# Side-chain swaps on a nanobody against antibiotic biosynthesis monooxygenase

The starting design was a 116-residue nanobody, modelled against a patch of helices and loops on an antibiotic biosynthesis monooxygenase. Nothing was measured: every structure and outcome here is a computed prediction.

Target sequence: MIMRTWRGWTRREDADAYADYLMETGHPGYVSTPGNQGVTFTRRDDGDRTEFFLVTLWESWEAVRAFAGDEPGTAVFYPQDDRYLVDRETTVDHFEVFAH

Starting nanobody: QLQLVESGGGLVQAGGSLRLSCTASGSTNPMGWFRQGPGKEREFVAVISRSGRYTYYVDSVKGRFTISRDNAKNTLYLQMNSLKSEDTAVYYCAANDRPEVALDYWGKGTRVTVSS

The two are predicted to dock like this:
């Protein structure tokens, strides 16, 4: 089982809109994606910003690569992300899950 | 608006083979095949990455089905060998035009019937 993680930051006033955006475009799609084993999106306020921490679980590297392609460690961004994100990780981290 | 058109469905005897095709109206990222049998929920069959290097299959078709793609033709394939009656379904092509998102674009399906 493989865990994928990513972090991004919005202005605090944009946090609710970004959460709605993620729930419209990302969360349901991950749940229905072949080989996905779980989706956990989290947030916390940090001064005038809100940190988002997105975690997804995958059956195998085979499932991850079919979903993410040749460079699974490189984060992919779309024009709407620039509307919300004031900072972001440009990488996606991968962990082997040895207990859950 | 990405459009997907499946072809190659038909009637085949158990143990036989079929090759399904799906032509996309533009560039695609991950593409996949899903199917819906009579009275069943739609289920995942296979998915392939943009480059075609990486594939993922449901266990029930491993070793019998092969997903492939030709990006020059914007076409997805499913080679189905050693067909069984439980493979009888409408087969749907699905895709997105960007990575790491749900397969949001769907074809109308092509019917495969496997007779005993």
């Amino acid at each position: 089982m493989i865990m994928r993680t990513w972090r991004g930051w919005t202005r605090r006033e944009d946090a609710d809109a970004y959460a709605d955006y993620l729930m419209e475009t990302g969360h349901p799609g991950y749940v229905s994606t072949p080989g996905n084993q779980g989706v956990t999106f989290t947030r916390r306020d940090d001064g005038d910003r809100t940190e988002f921490f997105l975690v997804t679980l995958w059956e195998s590297w085979e499932a991850v690569r079919a979903f993410a392609g040749d460079e699974p460690g490189t984060a992919v961004f779309y024009p709407q992300d620039d509307r919300y994100l004031v900072d972001r990780e440009t990488t996606v981290d991968h962990f082997e899950v040895f207990a859950h | 608006q990405l459009q997907l058109v499946e072809s190659g469905g038909g009637l085949v005897q158990a143990g036989g083979s079929l090759r399904l095709s799906c032509t996309a109206s533009g560039s695609t990222n991950p593409m996949g095949w899903f199917r819906q049998g009579p009275g069943k929920e739609r289920e995942f069959v296979a998915v392939i990455s943009r480059s075609g290097r990486y594939t993922y299959y449901v266990d029930s078709v491993k070793g019998r089905f092969t997903i492939s793609r030709d990006n020059a033709k914007n076409t997805l394939y499913l080679q189905m060998n050693s067909l069984k009656s439980e493979d009888t379904a409408v087969y749907y092509c699905a895709a997105n035009d960007r990575p790491e998102v749900a397969l949001d674009y769907w074809g109308k399906g092509t019917r495969v019937t496997v007779s005993s």

Numbering runs sequentially along each chain and follows no antibody scheme. The binder's framework residues Phe34 and Phe44 rested on target Pro34, while the stretch around its second loop, Ser49 to Tyr56, lay across the target between Glu59 and Asp70. Its third loop, including Arg98 to Ala102, met target Arg4, Gly29, Phe67 and Tyr78, among others.

Every swap was made on the binder, starting from the best design so far, called the incumbent.

## The binding loops

The first design changed Glu100 to Gly and Val101 to Arg. Glu100 had formed a salt bridge with target Arg4 and leaned on target Phe67 and Ala68, while Val101 only grazed the surface. The swaps rendered the binder less sticky in the prediction, and it could not be placed reliably. Losing the bridge was a plausible cause, though the two swaps were not separated.

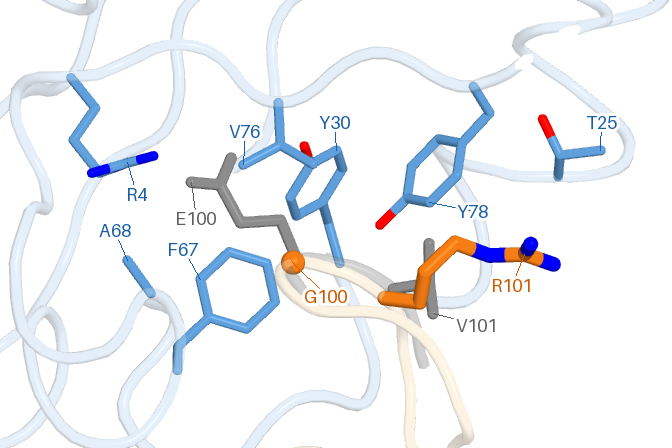
Glu100 to Gly and Val101 to Arg, overlaid on the earlier pose near target Arg4 and Phe67, with old side chains gray, new ones orange and target residues blue. Throughout, dashed lines are the polar contacts of just the one model drawn; the discussion ignores those that don't recur across predictions.

Tyr54 to Asn replaced a ring that lay against target Arg65, Gly69 and Asp70. This design roughly matched the incumbent in predicted binding and was not kept. Asn54 still touched Arg65 and hydrogen-bonded to Asp70, perhaps making up for the lost ring.

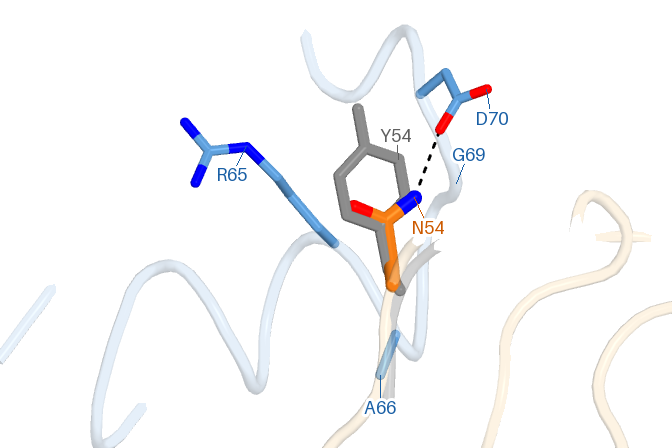
Tyr54 to Asn beside target Arg65, Gly69 and Asp70.

Next came Asn29 to Tyr with Val101 to Ser. Asn29 had no lasting contact, and Val101 brushed target Phe67 and Tyr78. The pair was predicted to leave the nanobody far better able to bind, and it became the incumbent. The contacts did not explain why: Tyr29 found no steady partner, and Ser101 brushed the same residues. Neither swap could be credited alone.

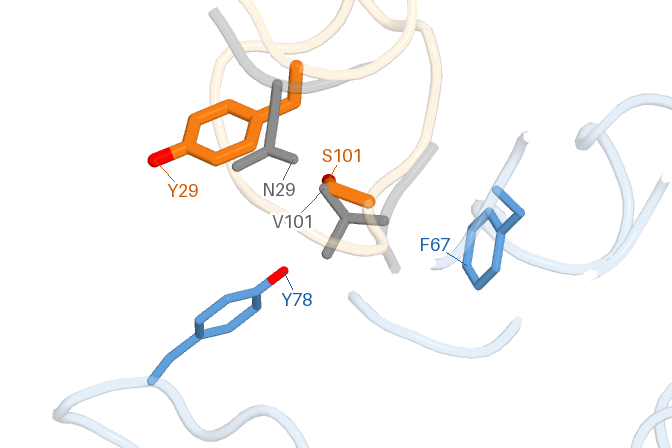
Asn29 to Tyr and Val101 to Ser, with target Phe67 and Tyr78.

Ala102 to Val enlarged a side chain that sat against Gly29, in a target helix. It made the modelled binder much less sticky. Val102 touched the same glycine, so the contacts gave no clear reason, though a branched side chain may have fitted poorly so near the target's backbone.

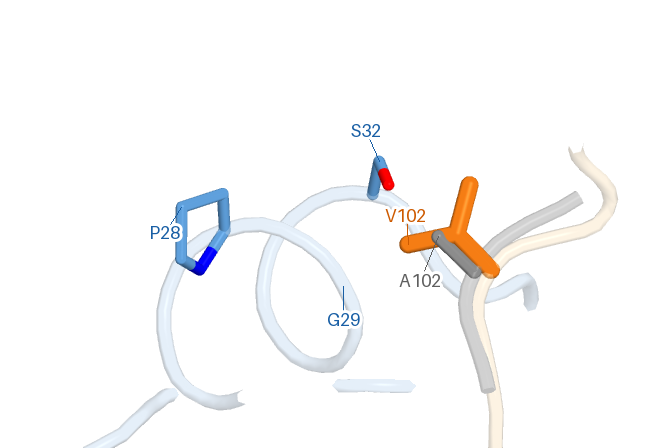
Ala102 to Val next to target Pro28, Gly29 and Ser32.

## Around the second loop

One design combined Val47 to Tyr with Tyr54 to Glu. Val47 had touched target Pro34, and Tyr54 had covered target Arg65, Gly69 and Asp70. The combination underperformed the incumbent in the prediction. Tyr47 spread across target Thr33, Pro34, Ala66 and Phe67, while Glu54 made a salt bridge to Arg65 but sat close to Asp70. Repulsion between the two acids may have outweighed the added contacts.

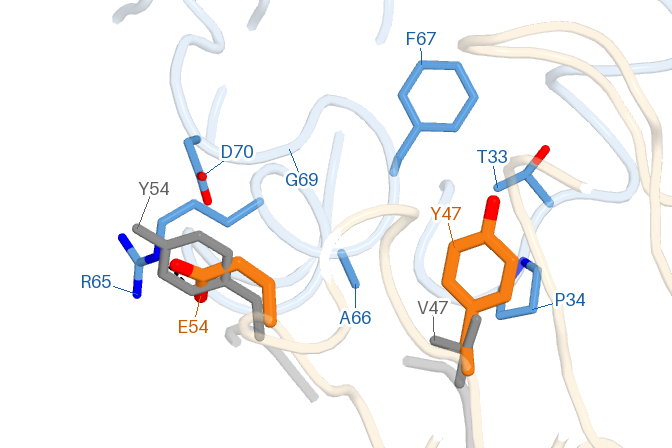
Val47 to Tyr and Tyr54 to Glu, with target Pro34, Arg65, Phe67 and Asp70.

Another paired Arg53 to Glu with Tyr56 to Lys. Arg53 had skimmed target Asp70, whereas Tyr56 had nestled among target Pro34, Gly35, Glu62 and Ala63 and hydrogen-bonded to target Glu59. This variant was expected to be far less able to bind. Glu53 formed a salt bridge with target Arg65, as did Lys56 with Glu59, but the pose shifted and binder Tyr54 left its usual partners for Glu59 and Glu62. The new charge pairs apparently could not compensate for the altered fit.

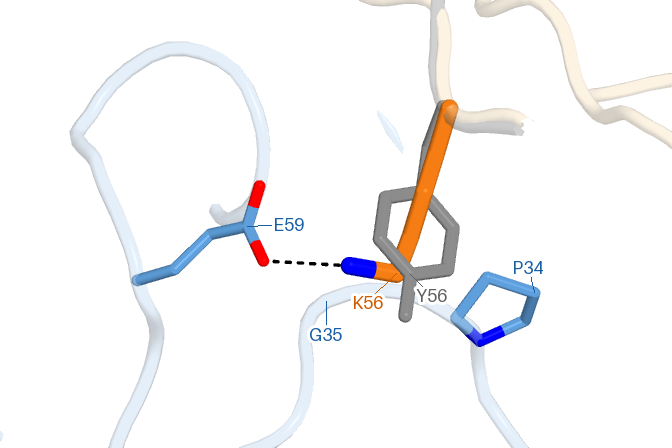
Tyr56 to Lys near target Pro34, Gly35 and Glu59, with the old binder overlaid on the new pose.

## The third loop

Arg98 to Val and Glu100 to Met replaced one residue resting on target Tyr78 and another bridged to target Arg4. Predicted stickiness fell sharply, and no dependable pose emerged. Methionine could supply greasy surface but no negative charge, which may have been part of the problem.

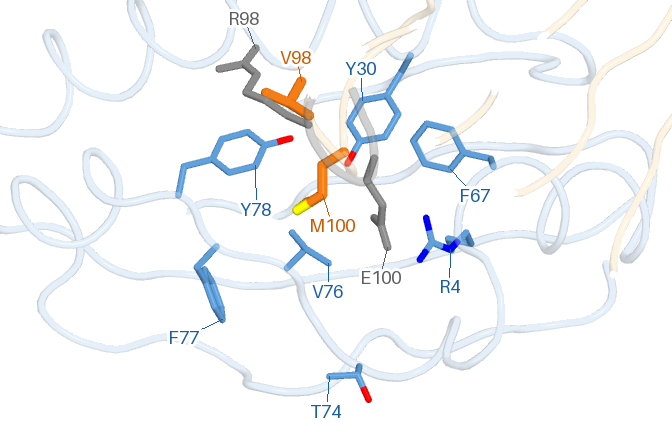
Arg98 to Val and Glu100 to Met, overlaid on the earlier pose near target Arg4 and Tyr78.

Glu100 to Arg was then tried alone, reversing a charge that paired with target Arg4 beside target Phe67, Ala68 and Val76. The design trailed far behind the incumbent in computed binding, and its placement was uncertain. The likely reason was that an attraction to Arg4 had become a repulsion.

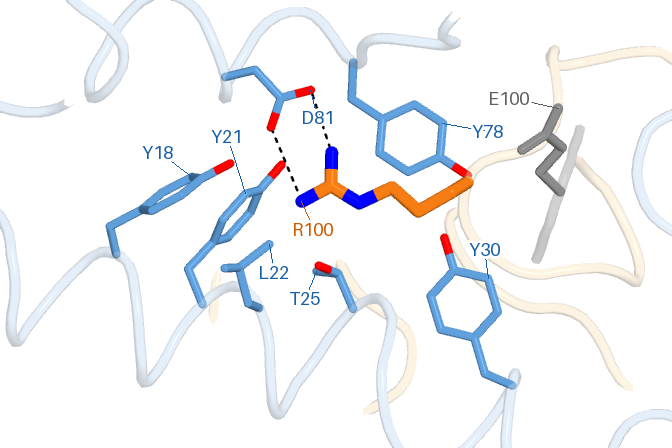
Glu100 to Arg, with target Tyr21, Thr25, Tyr30 and Tyr78.

## The framework and neighbouring loops

Val47 to Leu lengthened a framework side chain that touched target Pro34. The variant was predicted to bind better and became the incumbent. Leu47 now met target Ala66 instead, suggesting that its extra reach helped fill a nonpolar gap.

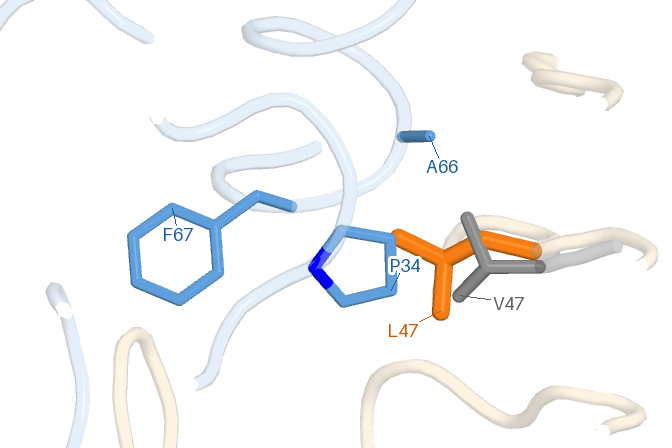
Val47 to Leu among target Pro34, Ala66 and Phe67.

Glu100 to His and Ala102 to Gln altered the partners of target Arg4 and Gly29, respectively. Together they rendered the modelled binder far less sticky, with no trustworthy pose. Either could have been responsible, since both positions had already responded badly to single swaps.

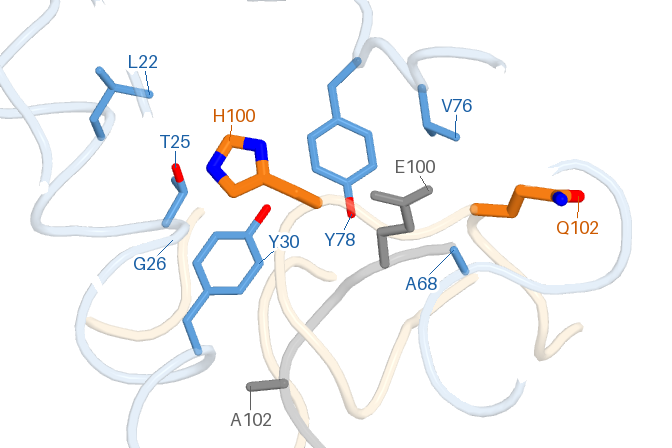
Glu100 to His and Ala102 to Gln, with target Thr25, Tyr30 and Tyr78.

Pro30 to Trp came with Thr55 to Asn. Pro30 had rested on target Phe67, and Thr55 had lightly touched target Glu62 and Ala66. This design was predicted to underperform the incumbent by a wide margin. Tryptophan may have been too bulky, but without a reliable pose the cause stayed open.

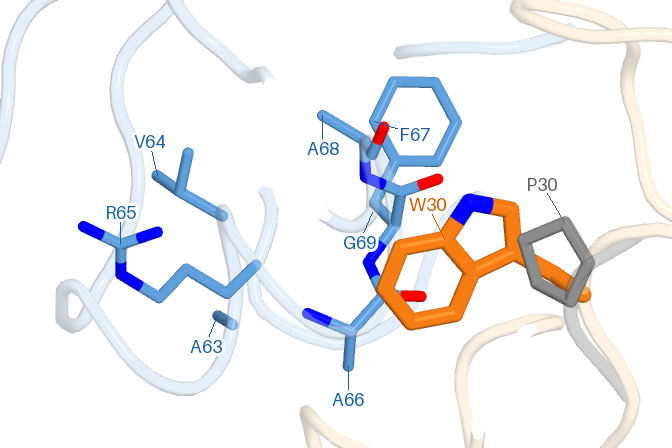
Pro30 to Trp, overlaid on the earlier pose near target Ala66 and Phe67.

## The tyrosines at 54 and 56

Tyr54 to Glu returned on its own, again replacing the ring over target Arg65, Gly69 and Asp70. It was expected to leave the nanobody less able to bind. Glu54 kept contact with Arg65 but brought its charge near Asp70, and binder Pro30 lost touch with target Phe67. Since neutral asparagine had been tolerated here, charge seemed a likelier cause than the missing ring.

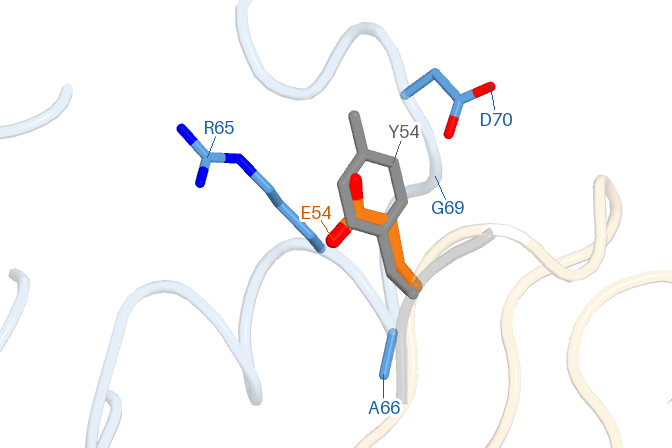
Tyr54 to Glu beside target Arg65 and Asp70.

Tyr56 to Leu removed the ring that hydrogen-bonded to target Glu59 and contacted target Pro34, Gly35, Glu62 and Ala63. The binder came out about as sticky as before in the prediction, and the incumbent stayed. Leu56 retained only Pro34 and Ala63, suggesting that this nonpolar contact supplied much of the position's value.

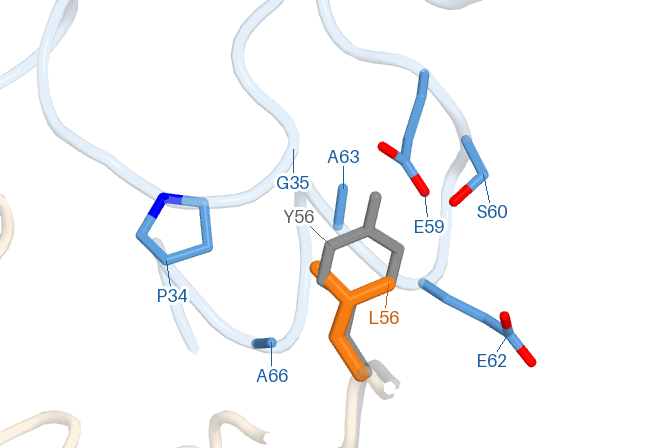
Tyr56 to Leu among target Pro34, Glu59 and Ala63.

Tyr54 to Leu, over target Arg65, Gly69 and Asp70, was combined with Glu100 to Arg, opposite target Arg4. The pair fell far short of the incumbent in predicted binding and gave no settled pose. Arg100 had done similar damage alone, so little could be learned about Leu54.

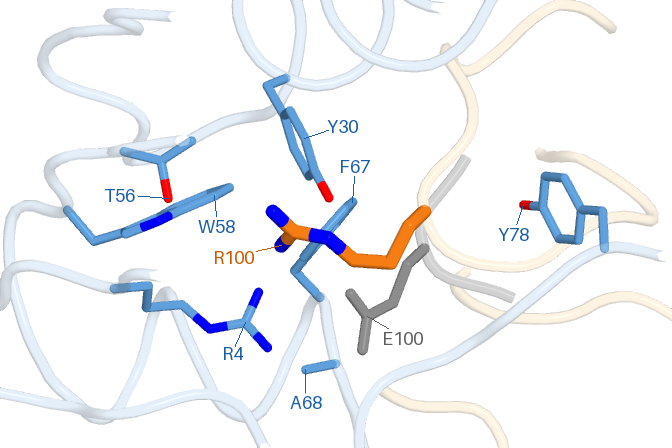
Glu100 to Arg, overlaid on the earlier pose near target Arg4, Phe67 and Ala68.

## Around target Phe67

Pro30 to Met put a flexible side chain where proline had met target Phe67. This variant was computed to be better able to bind and took over as incumbent. Met30 kept Phe67 and reached target Thr33, while binder Leu47 picked up target Pro34. Methionine probably extended the packing while bending in ways that tryptophan's rigid rings could not.

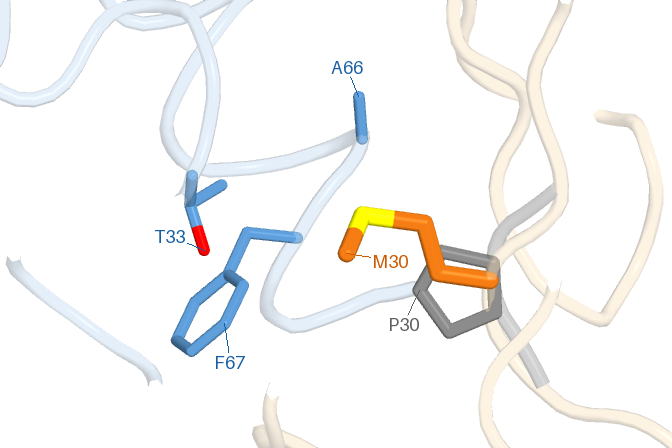
Pro30 to Met beside target Thr33, Ala66 and Phe67.

Tyr54 to Met and Tyr56 to His changed both the ring over target Arg65 and the ring against target Pro34 and Ala63. The swaps left the modelled binder much less sticky, and its position was unresolved. Polar histidine may have suited that patch less well than tyrosine or leucine, but neither swap was tested alone.

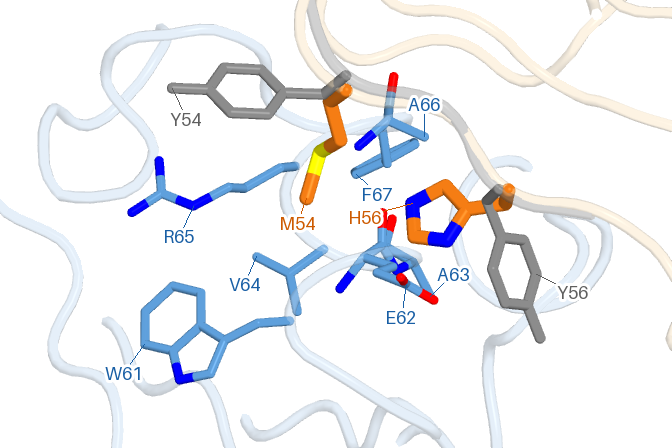
Tyr54 to Met and Tyr56 to His, overlaid on the earlier pose near target Glu62, Ala63 and Arg65.

Ser101 to Met enlarged a residue in glancing contact with target Gly29, Phe67 and Tyr78. It was predicted to underperform the incumbent. Met101 pressed against target Thr25 and Tyr78, so added contact did not help. The loop may have preferred a small, polar residue here.

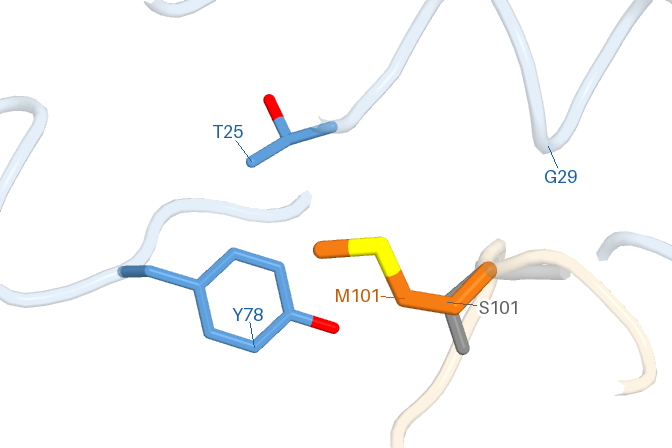
Ser101 to Met near target Thr25, Gly29 and Tyr78.

## The whole interface

The best design carried Asn29 to Tyr, Pro30 to Met, Val47 to Leu and Val101 to Ser. It ranked far above the start in predicted binding, with a confidently modelled interface that included a salt bridge from binder Arg53 to target Asp70.

Final nanobody: QLQLVESGGGLVQAGGSLRLSCTASGSTYMMGWFRQGPGKEREFVALISRSGRYTYYVDSVKGRFTISRDNAKNTLYLQMNSLKSEDTAVYYCAANDRPESALDYWGKGTRVTVSS

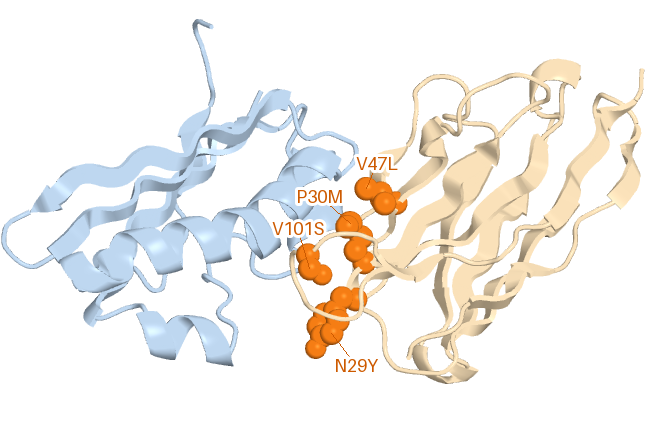
The final complex, with the target pale blue, the binder pale orange and side chains that differ from the start as orange spheres.

The predictions most consistently favored glutamate at binder position 100, facing target Arg4: every design that replaced it lost ground. They also favored medium-sized nonpolar side chains, binder Met30 and Leu47, against target Thr33, Pro34 and Phe67. Binder position 56 accepted tyrosine or leucine over target Pro34 and Ala63, position 54 accepted tyrosine or asparagine, and positions 101 and 102 did best as small serine and alanine. Binder Phe34, Phe44, Ser49, Ser51 and Pro99 also made contacts but were never varied.

The predictions argued against a positive charge facing target Arg4, an acid at binder position 54 beside target Asp70, and extra bulk at binder positions 101 and 102.